User: How can a nanobody grip a site that mixes acidic side chains, exposed hydrophobic patches and loop backbone? The target is molybdopterin-guanine dinucleotide biosynthesis protein B from Gemmatimonadota.

Target: MPASEMPPVLSIVGKKNSGKTTLLVALCAELGRRGYRVATVKHGHHAFEIDQPGRDSWRHFHEGGARAVLMVSAGKVALMRRFDTEPDPESLILQHYAGGEYDLVLIEGYKRGPFPKVEVFRRSQQERPVHDPGDAAAAALFLAIVTDDPALEAACEVIPLDPGDAAGSHVQRLAAMVEERILSGSGHAA

Starting nanobody: QVQLQESGGGLVQAGGSLRLSCAASGNIDDGFYMGWYRQAPGKEREFVAGIIRDGTSYADSVKGRFTISRDNAKNTVYLQMNSLKPEDTAVYYCAARPLGEYKRYWGQGTQVTVSS

Computed backbone of the complex, before any changes:
Amino acid sequence: MPASEMPPVLSIVGKKNSGKTTLLVALCAELGRRGYRVATVKHGHHAFEIDQPGRDSWRHFHEGGARAVLMVSAGKVALMRRFDTEPDPESLILQHYAGGEYDLVLIEGYKRGPFPKVEVFRRSQQERPVHDPGDAAAAALFLAIVTDDPALEAACEVIPLDPGDAAGSHVQRLAAMVEERILSGSGHAA
Amino acid sequence: QVQLQESGGGLVQAGGSLRLSCAASGNIDDGFYMGWYRQAPGKEREFVAGIIRDGTSYADSVKGRFTISRDNAKNTVYLQMNSLKPEDTAVYYCAARPLGEYKRYWGQGTQVTVSS
Repeated sequence: MPASEMPPVLSIVGKKNSGKTTLLVALCAELGRRGYRVATVKHGHHAFEIDQPGRDSWRHFHEGGARAVLMVSAGKVALMRRFDTEPDPESLILQHYAGGEYDLVLIEGYKRGPFPKVEVFRRSQQERPVHDPGDAAAAALFLAIVTDDPALEAACEVIPLDPGDAAGSHVQRLAAMVEERILSGSGHAA
Repeated sequence: QVQLQESGGGLVQAGGSLRLSCAASGNIDDGFYMGWYRQAPGKEREFVAGIIRDGTSYADSVKGRFTISRDNAKNTVYLQMNSLKPEDTAVYYCAARPLGEYKRYWGQGTQVTVSS
């Protein structure tokens, strides 16, 4: 129950279909295996639906017009809320994830946000990464690019995707970098 | 690089109030997580309160008694401390964490002493 400051935050960014979700999921699982408690944020601009049409909670929200639905079950809680103005991820992370329960927050997306970033870039699918070494201030936020083009010139570490390893040596390397640069000195015990 | 200077500490009787201020040399804005911490003699430095944009967070021991706020035009963060208790006696530190970094910048601290 100890209160704590805002946890460290890392954005996983890249173009649509670059593999952001795949990398985020793999990194989250690997950090969890190493004993870290990871929370996530999915940042997007399109409407979403987590609930299924016709279920009780869906009807509360969509048919009844409830401003919020809190679902409680053994082992988990879900909250769906309406907002008049889109909240920023920074404030939401402080509100929901600052409390000592989490060692790290991973955001999928939010490429223009203020947080340090890892990019997933596939040369086979796009011409240029989001990372732009010509924009020094923005480039300074990038910790690494995970890419199928290991010859990519970047102002940050370039981590090759490992096409022959489903467990992914790139995930192991990224997790080690996150431990060293972000999580060192946390005192966390598994 | 941000330099921080705290002020407003002092001696106060239990039940009293103090307002701490933290003036920043660099421009603090919505890209900064700002916080107050305290350290009693012989103890580890502990979190008291934090603020980013409109969001705030408080240690359980101070909830309902302390309020953090910021005035970006004055480049200043405040800690309003009400209903003070002797256990609130500590050196209070202001800290800044730019959201693009993982390290914090610290002020020099201001002493708060609450007598019974």

Reply: It has to cover nonpolar surface while giving partners to the polar groups it buries. The structures and binding effects here, however plausible, are only predictions. Numbering runs sequentially along each chain, without an antibody scheme. Each variant is compared with the template, the best design so far.

User: What does R53S do in CDR2?

Reply: It is strongly disfavored by the calculation. The binder's Arg53 forms salt bridges with the target's Asp88 and Glu90. With serine, no reliable binding arrangement emerges, suggesting that this template depends on the charge pairing.

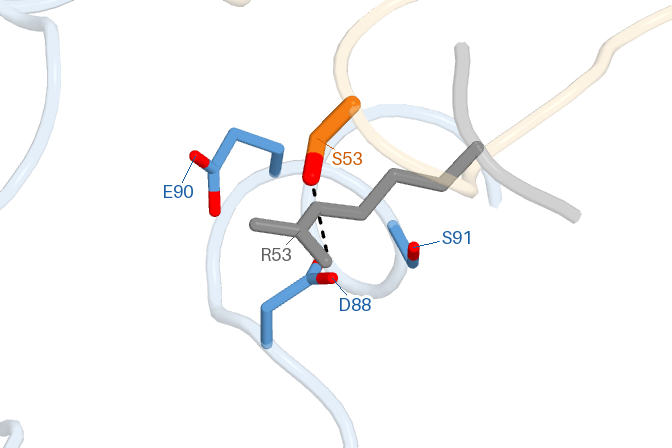
R53S near the target's Asp88, Glu90 and Ser91, with the old side chain gray, the new one orange and target residues blue. Only one of the repeated predictions is pictured each time, with dashes for its possible hydrogen bonds; only those that persist from model to model count as bonds in the text.

User: And R53L with T56R?

Reply: This variant is expected to be a much weaker binder. Leucine cannot replace the salt bridges, and the new arginine takes a position that only grazed the target's Leu94. The complex is too uncertain to separate their effects.

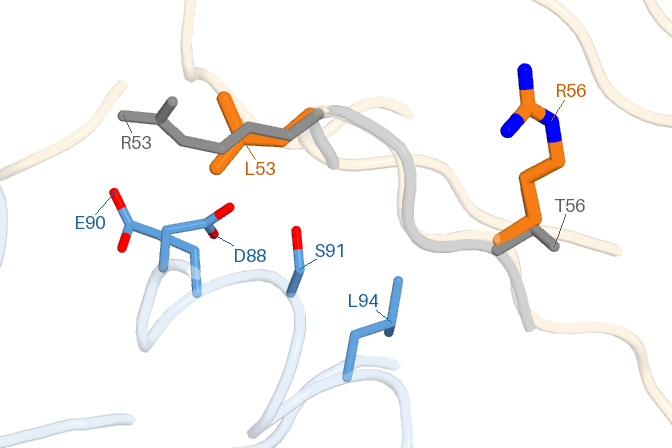
R53L and T56R laid onto the template's pose, near the target's Asp88, Glu90, Ser91 and Leu94.

User: What about G55S?

Reply: The calculation favors it, so it enters the template. Glycine only brushed the target's helix at Ser91 and Leu94, whereas serine rests against Ser91 and hydrogen-bonds to it. That apparently outweighs a lost salt bridge between the binder's Arg97 and the target's Glu5.

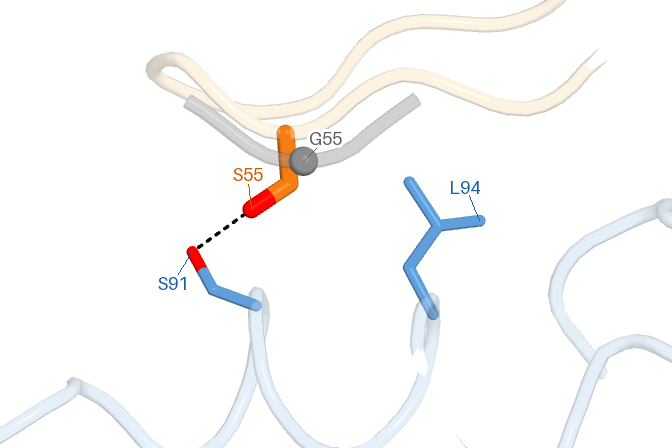
G55S beside the target's Ser91 and Leu94.

User: How does R53S fare alongside Ser55?

Reply: Again, a much weaker binder is expected. The salt bridges to the target's Asp88 and Glu90 go, and no dependable pose remains. Ser55 alone seems unable to compensate.

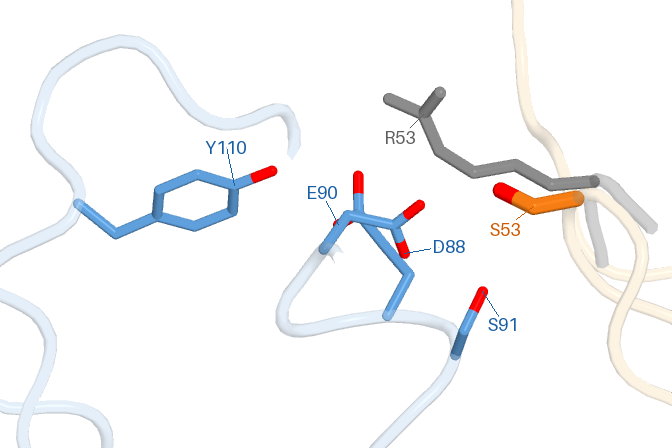
R53S near the target's Asp88, Glu90, Ser91 and Tyr110.

User: What happens with S57L?

Reply: It is expected to be a stronger binder and becomes the template. Serine touched the target's Leu94 and hydrogen-bonded to its Ser4 backbone. Leucine gives up that bond but probably makes a better hydrophobic partner for Leu94. The binder's Arg104 also settles against the target's Glu5.

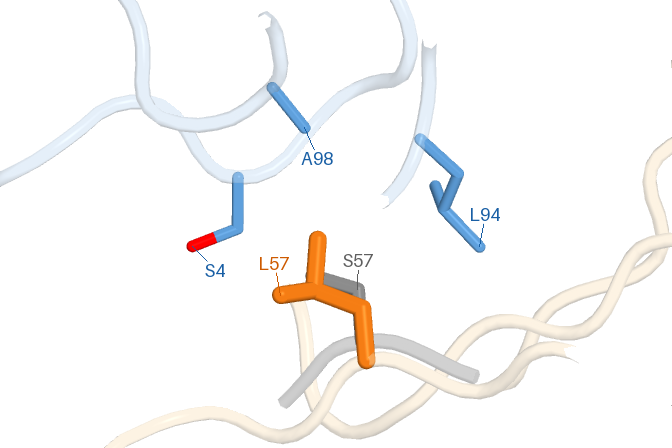
S57L with the target's Ser4, Leu94 and Ala98.

User: And I52V together with R53S?

Reply: The pair is favored by the calculation, and both edits carry forward. Valine keeps isoleucine's contacts with the target's Glu90 and Leu94 and adds Met6. Ser53 trades the salt bridges for a hydrogen bond to Asp88, while the binder's Ser55 gains one to the target's Gln95. Smaller side chains may seat the loop more snugly. Neither edit earns the credit alone, and Val52, Leu57 or both could explain why serine is now tolerated.

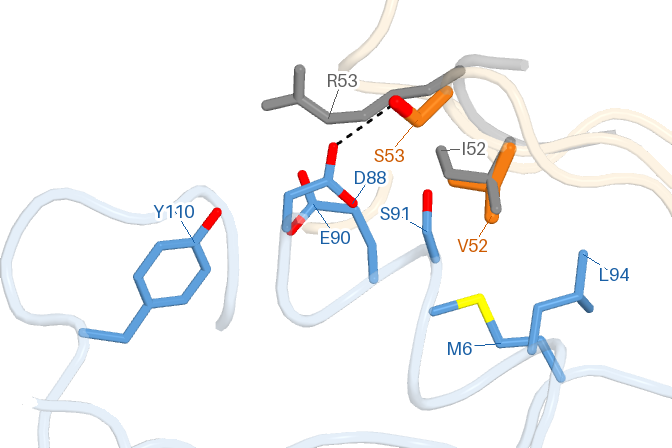
I52V and R53S among the target's Met6, Asp88, Glu90, Ser91 and Leu94.

User: In CDR1, what does Y33F do?

Reply: The calculation strongly disfavors it. Phenylalanine still lies against the target's Met6 and Leu94 and also touches Glu5. Tyrosine's hydroxyl seems to matter, though these contacts do not show why.

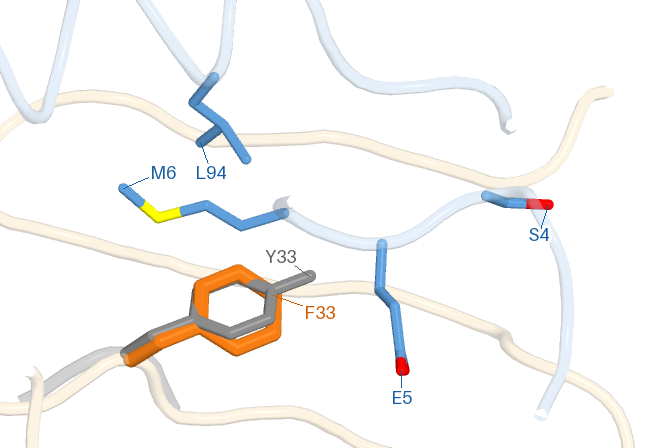
Y33F beside the target's Ser4, Glu5, Met6 and Leu94.

User: What about V52W?

Reply: Expect a far weaker binder. Valine fits among the target's Met6, Glu90 and Leu94, while tryptophan yields no trustworthy pose. Its ring is probably too large for that space.

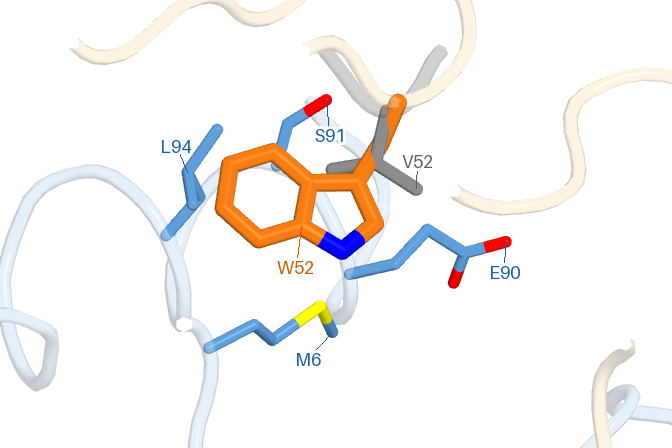
V52W laid onto the template's pose, among the target's Met6, Glu90, Ser91 and Leu94.

User: How does D54S fare?

Reply: It is heavily disfavored by the calculation. Either residue only skims the target's Ser91, but neighboring Ser55 loses its hydrogen bond to the target's Gln95. Aspartate may help shape the CDR2 turn.

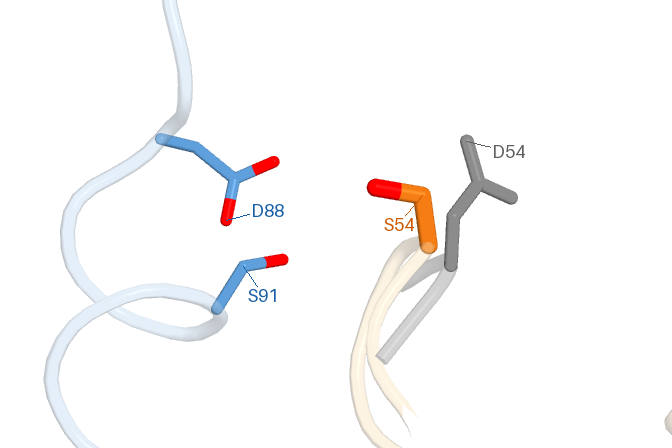
D54S near the target's Asp88 and Ser91.

User: And F32Y?

Reply: This CDR1 edit is expected to give a much weaker binder. Neither ring touches the target consistently, yet the pose shifts. The binder's Ser55, Leu99 and Gly100 lose their respective contacts with the target's Gln95, Glu90 and Pro114. New bonds to its Glu5, Val9 and Asp103 apparently do not make up for them.

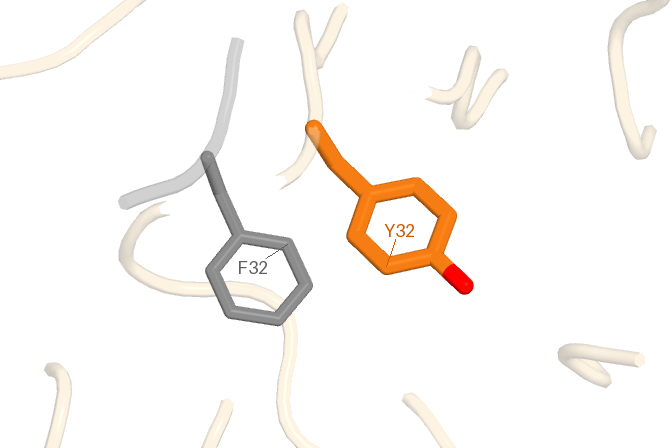
F32Y, with no target residue close enough to draw.

User: In CDR3, what does R97L do?

Reply: The calculation disfavors it by a wide margin. Arginine hydrogen-bonds to the backbone of the target's Met6 and Pro7. Leucine's side chain has no donors, which plausibly explains why no convincing complex forms.

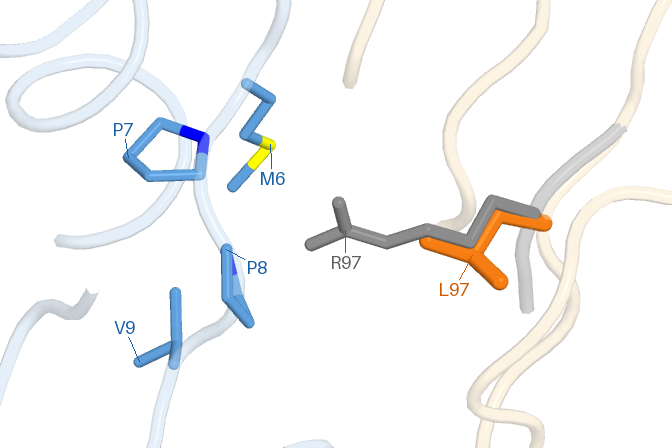
R97L laid onto the template's pose, near the target's Met6, Pro7, Pro8 and Val9.

User: What about D29N?

Reply: A far weaker binder is expected. Neither side chain makes lasting contact with the target, but the pose moves much as with F32Y, losing the same contacts. The effect is presumably indirect, perhaps through the shape of CDR1.

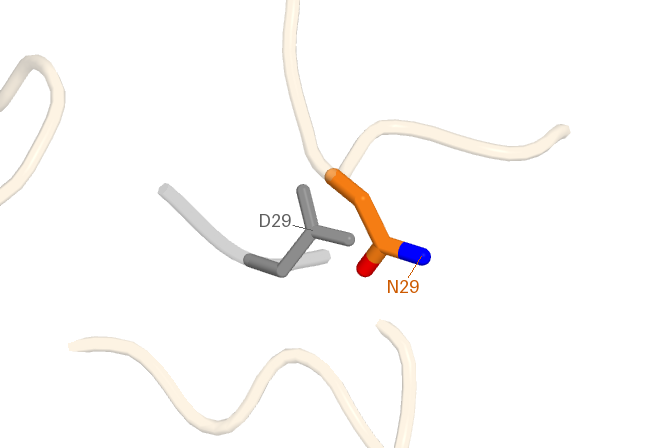
D29N, with no target residue within drawing range.

User: And Y33W?

Reply: It is sharply disfavored by the calculation. Tryptophan keeps the target's Met6 and reaches Glu5 but leaves Leu94. The binder's Arg97 regains its Glu5 salt bridge, while Ser55 loses its bond to the target's Ser91. The larger ring may unsettle CDR2.

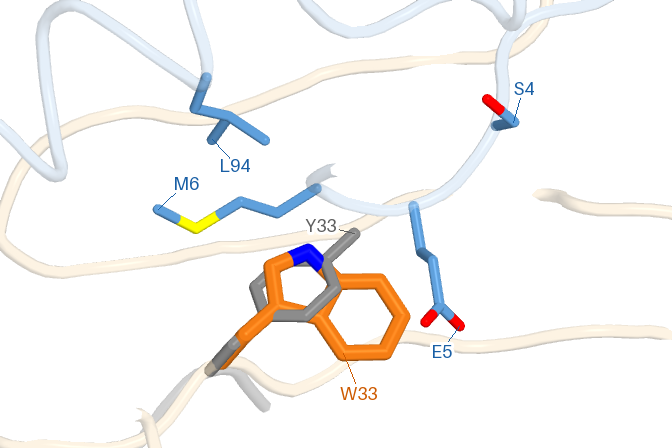
Y33W beside the target's Ser4, Glu5, Met6 and Leu94.

User: What happens with L57G?

Reply: The variant is expected to be a much weaker binder. Glycine hardly reaches the target's Leu94, which leucine covered. Together with S57L, this suggests that hydrophobic bulk pays here.

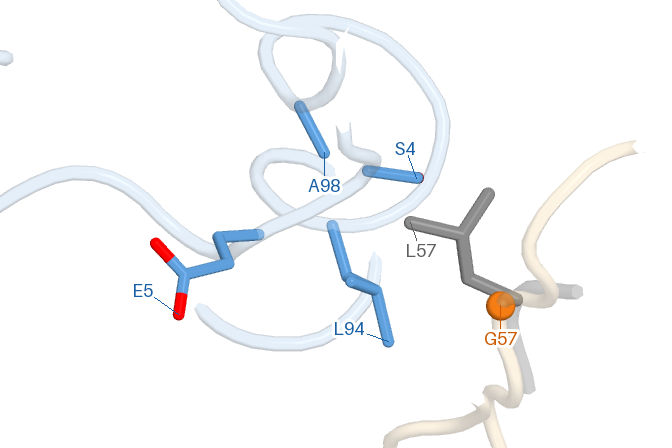
L57G with the target's Ser4, Glu5, Leu94 and Ala98.

User: How does S55Y compare?

Reply: The calculation finds it about even, so the template keeps serine. Tyrosine gives up the hydrogen bonds to the target's Ser91 and Gln95 but lies across both residues and Leu94. Broader packing seems to offset the loss.

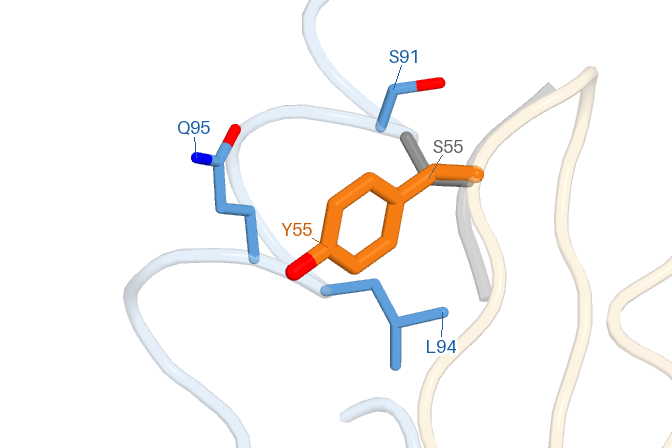
S55Y beside the target's Ser91, Leu94 and Gln95.

User: What about Y33F with E101I?

Reply: Together they are strongly disfavored by the calculation. Phe33 retains the target's Met6 and Leu94. Glu101 in CDR3 had no persistent contact, and isoleucine only grazes the target's Pro8, Arg181 and Ile182. The pose shifts, losing the same contacts as with F32Y. Since Y33F is costly alone, the effect of E101I is unclear.

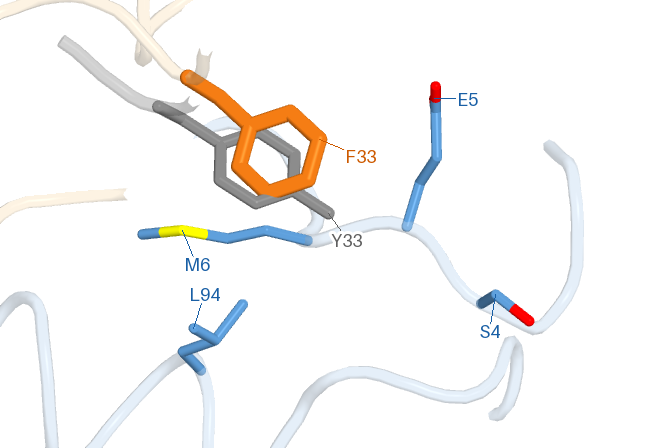
Y33F in this variant, near the target's Ser4, Glu5, Met6 and Leu94.

User: And Y33F with D54S?

Reply: This combination is expected to be a far weaker binder, like each edit alone. Both positions keep their contacts, but Ser55 loses its hydrogen bonds and Leu99 leaves the target's Met6. New bonds from the binder's Ser53 and Arg97 to the target's Ser91 and Ser4, respectively, seem insufficient.

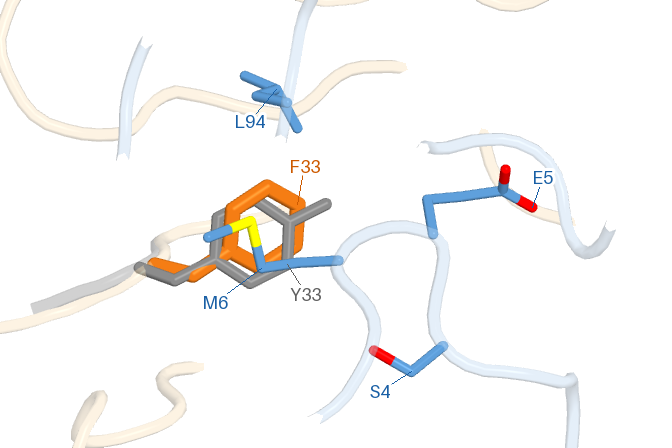
Y33F in this variant, beside the target's Ser4, Glu5, Met6 and Leu94.

User: What does Y102L do?

Reply: The calculation weighs heavily against it. This CDR3 tyrosine nestles among the target's Pro8, Val9, Pro116 and Ile182 and hydrogen-bonds to the Val9 backbone. Leucine keeps only Ile182, and the binder's Ser55 loses its bond to Gln95. The pocket appears to suit a ring with a polar tip.

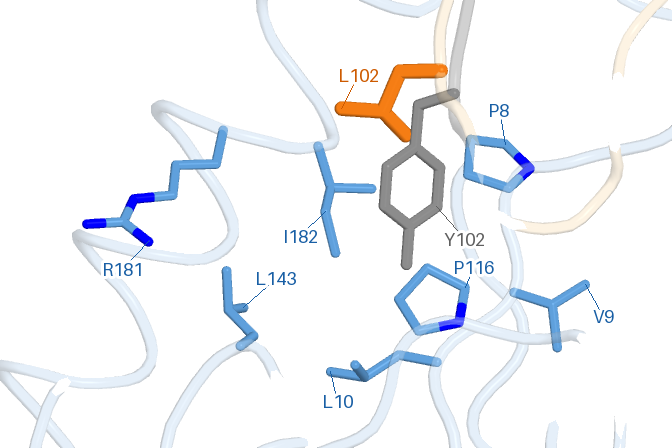
Y102L among the target's Pro8, Val9, Pro116 and Ile182.

User: Which design is best overall?

Reply: The one carrying I52V, R53S, G55S and S57L, all in CDR2. Its interface is confidently modelled, and it is expected to be a much stronger binder than the start.

Final nanobody: QVQLQESGGGLVQAGGSLRLSCAASGNIDDGFYMGWYRQAPGKEREFVAGIVSDSTLYADSVKGRFTISRDNAKNTVYLQMNSLKPEDTAVYYCAARPLGEYKRYWGQGTQVTVSS

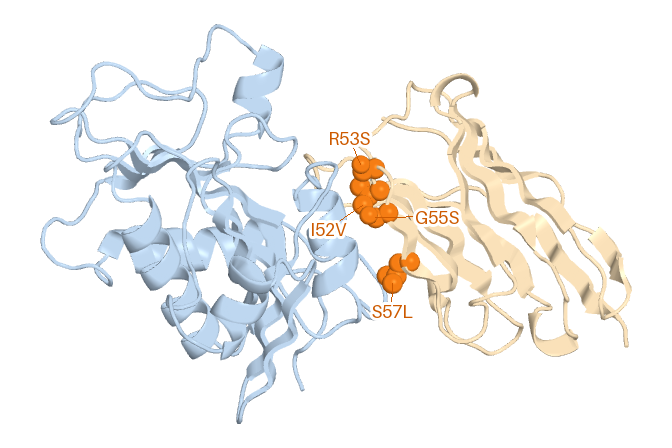
The final complex, with the target pale blue, the binder pale orange and the changed side chains as orange spheres.

User: What does this target want from a binder?

Reply: Around the target's Met6 and Leu94, the predictions favor tyrosine at binder position 33, a compact aliphatic residue at 52 and leucine at 57. Facing the target's Ser91 and Gln95, position 55 takes serine or tyrosine. Position 53 suits arginine in the earlier templates, with serine favored only alongside Val52 and Leu57.

In CDR3, they favor Arg97 for backbone hydrogen bonds and Tyr102 for its pocket. The binder's Leu99 and Gly100 meet the target's Pro114 loop, and Tyr37, Phe47 and Arg104 hold its N-terminal segment, though no variant tests these.

The predictions argue against tryptophan at 52, glycine at 57, other aromatic rings at 33 and leucine at 97 or 102. They also favor keeping Asp29, Phe32 and Asp54, where even modest edits are costly despite little or no direct contact.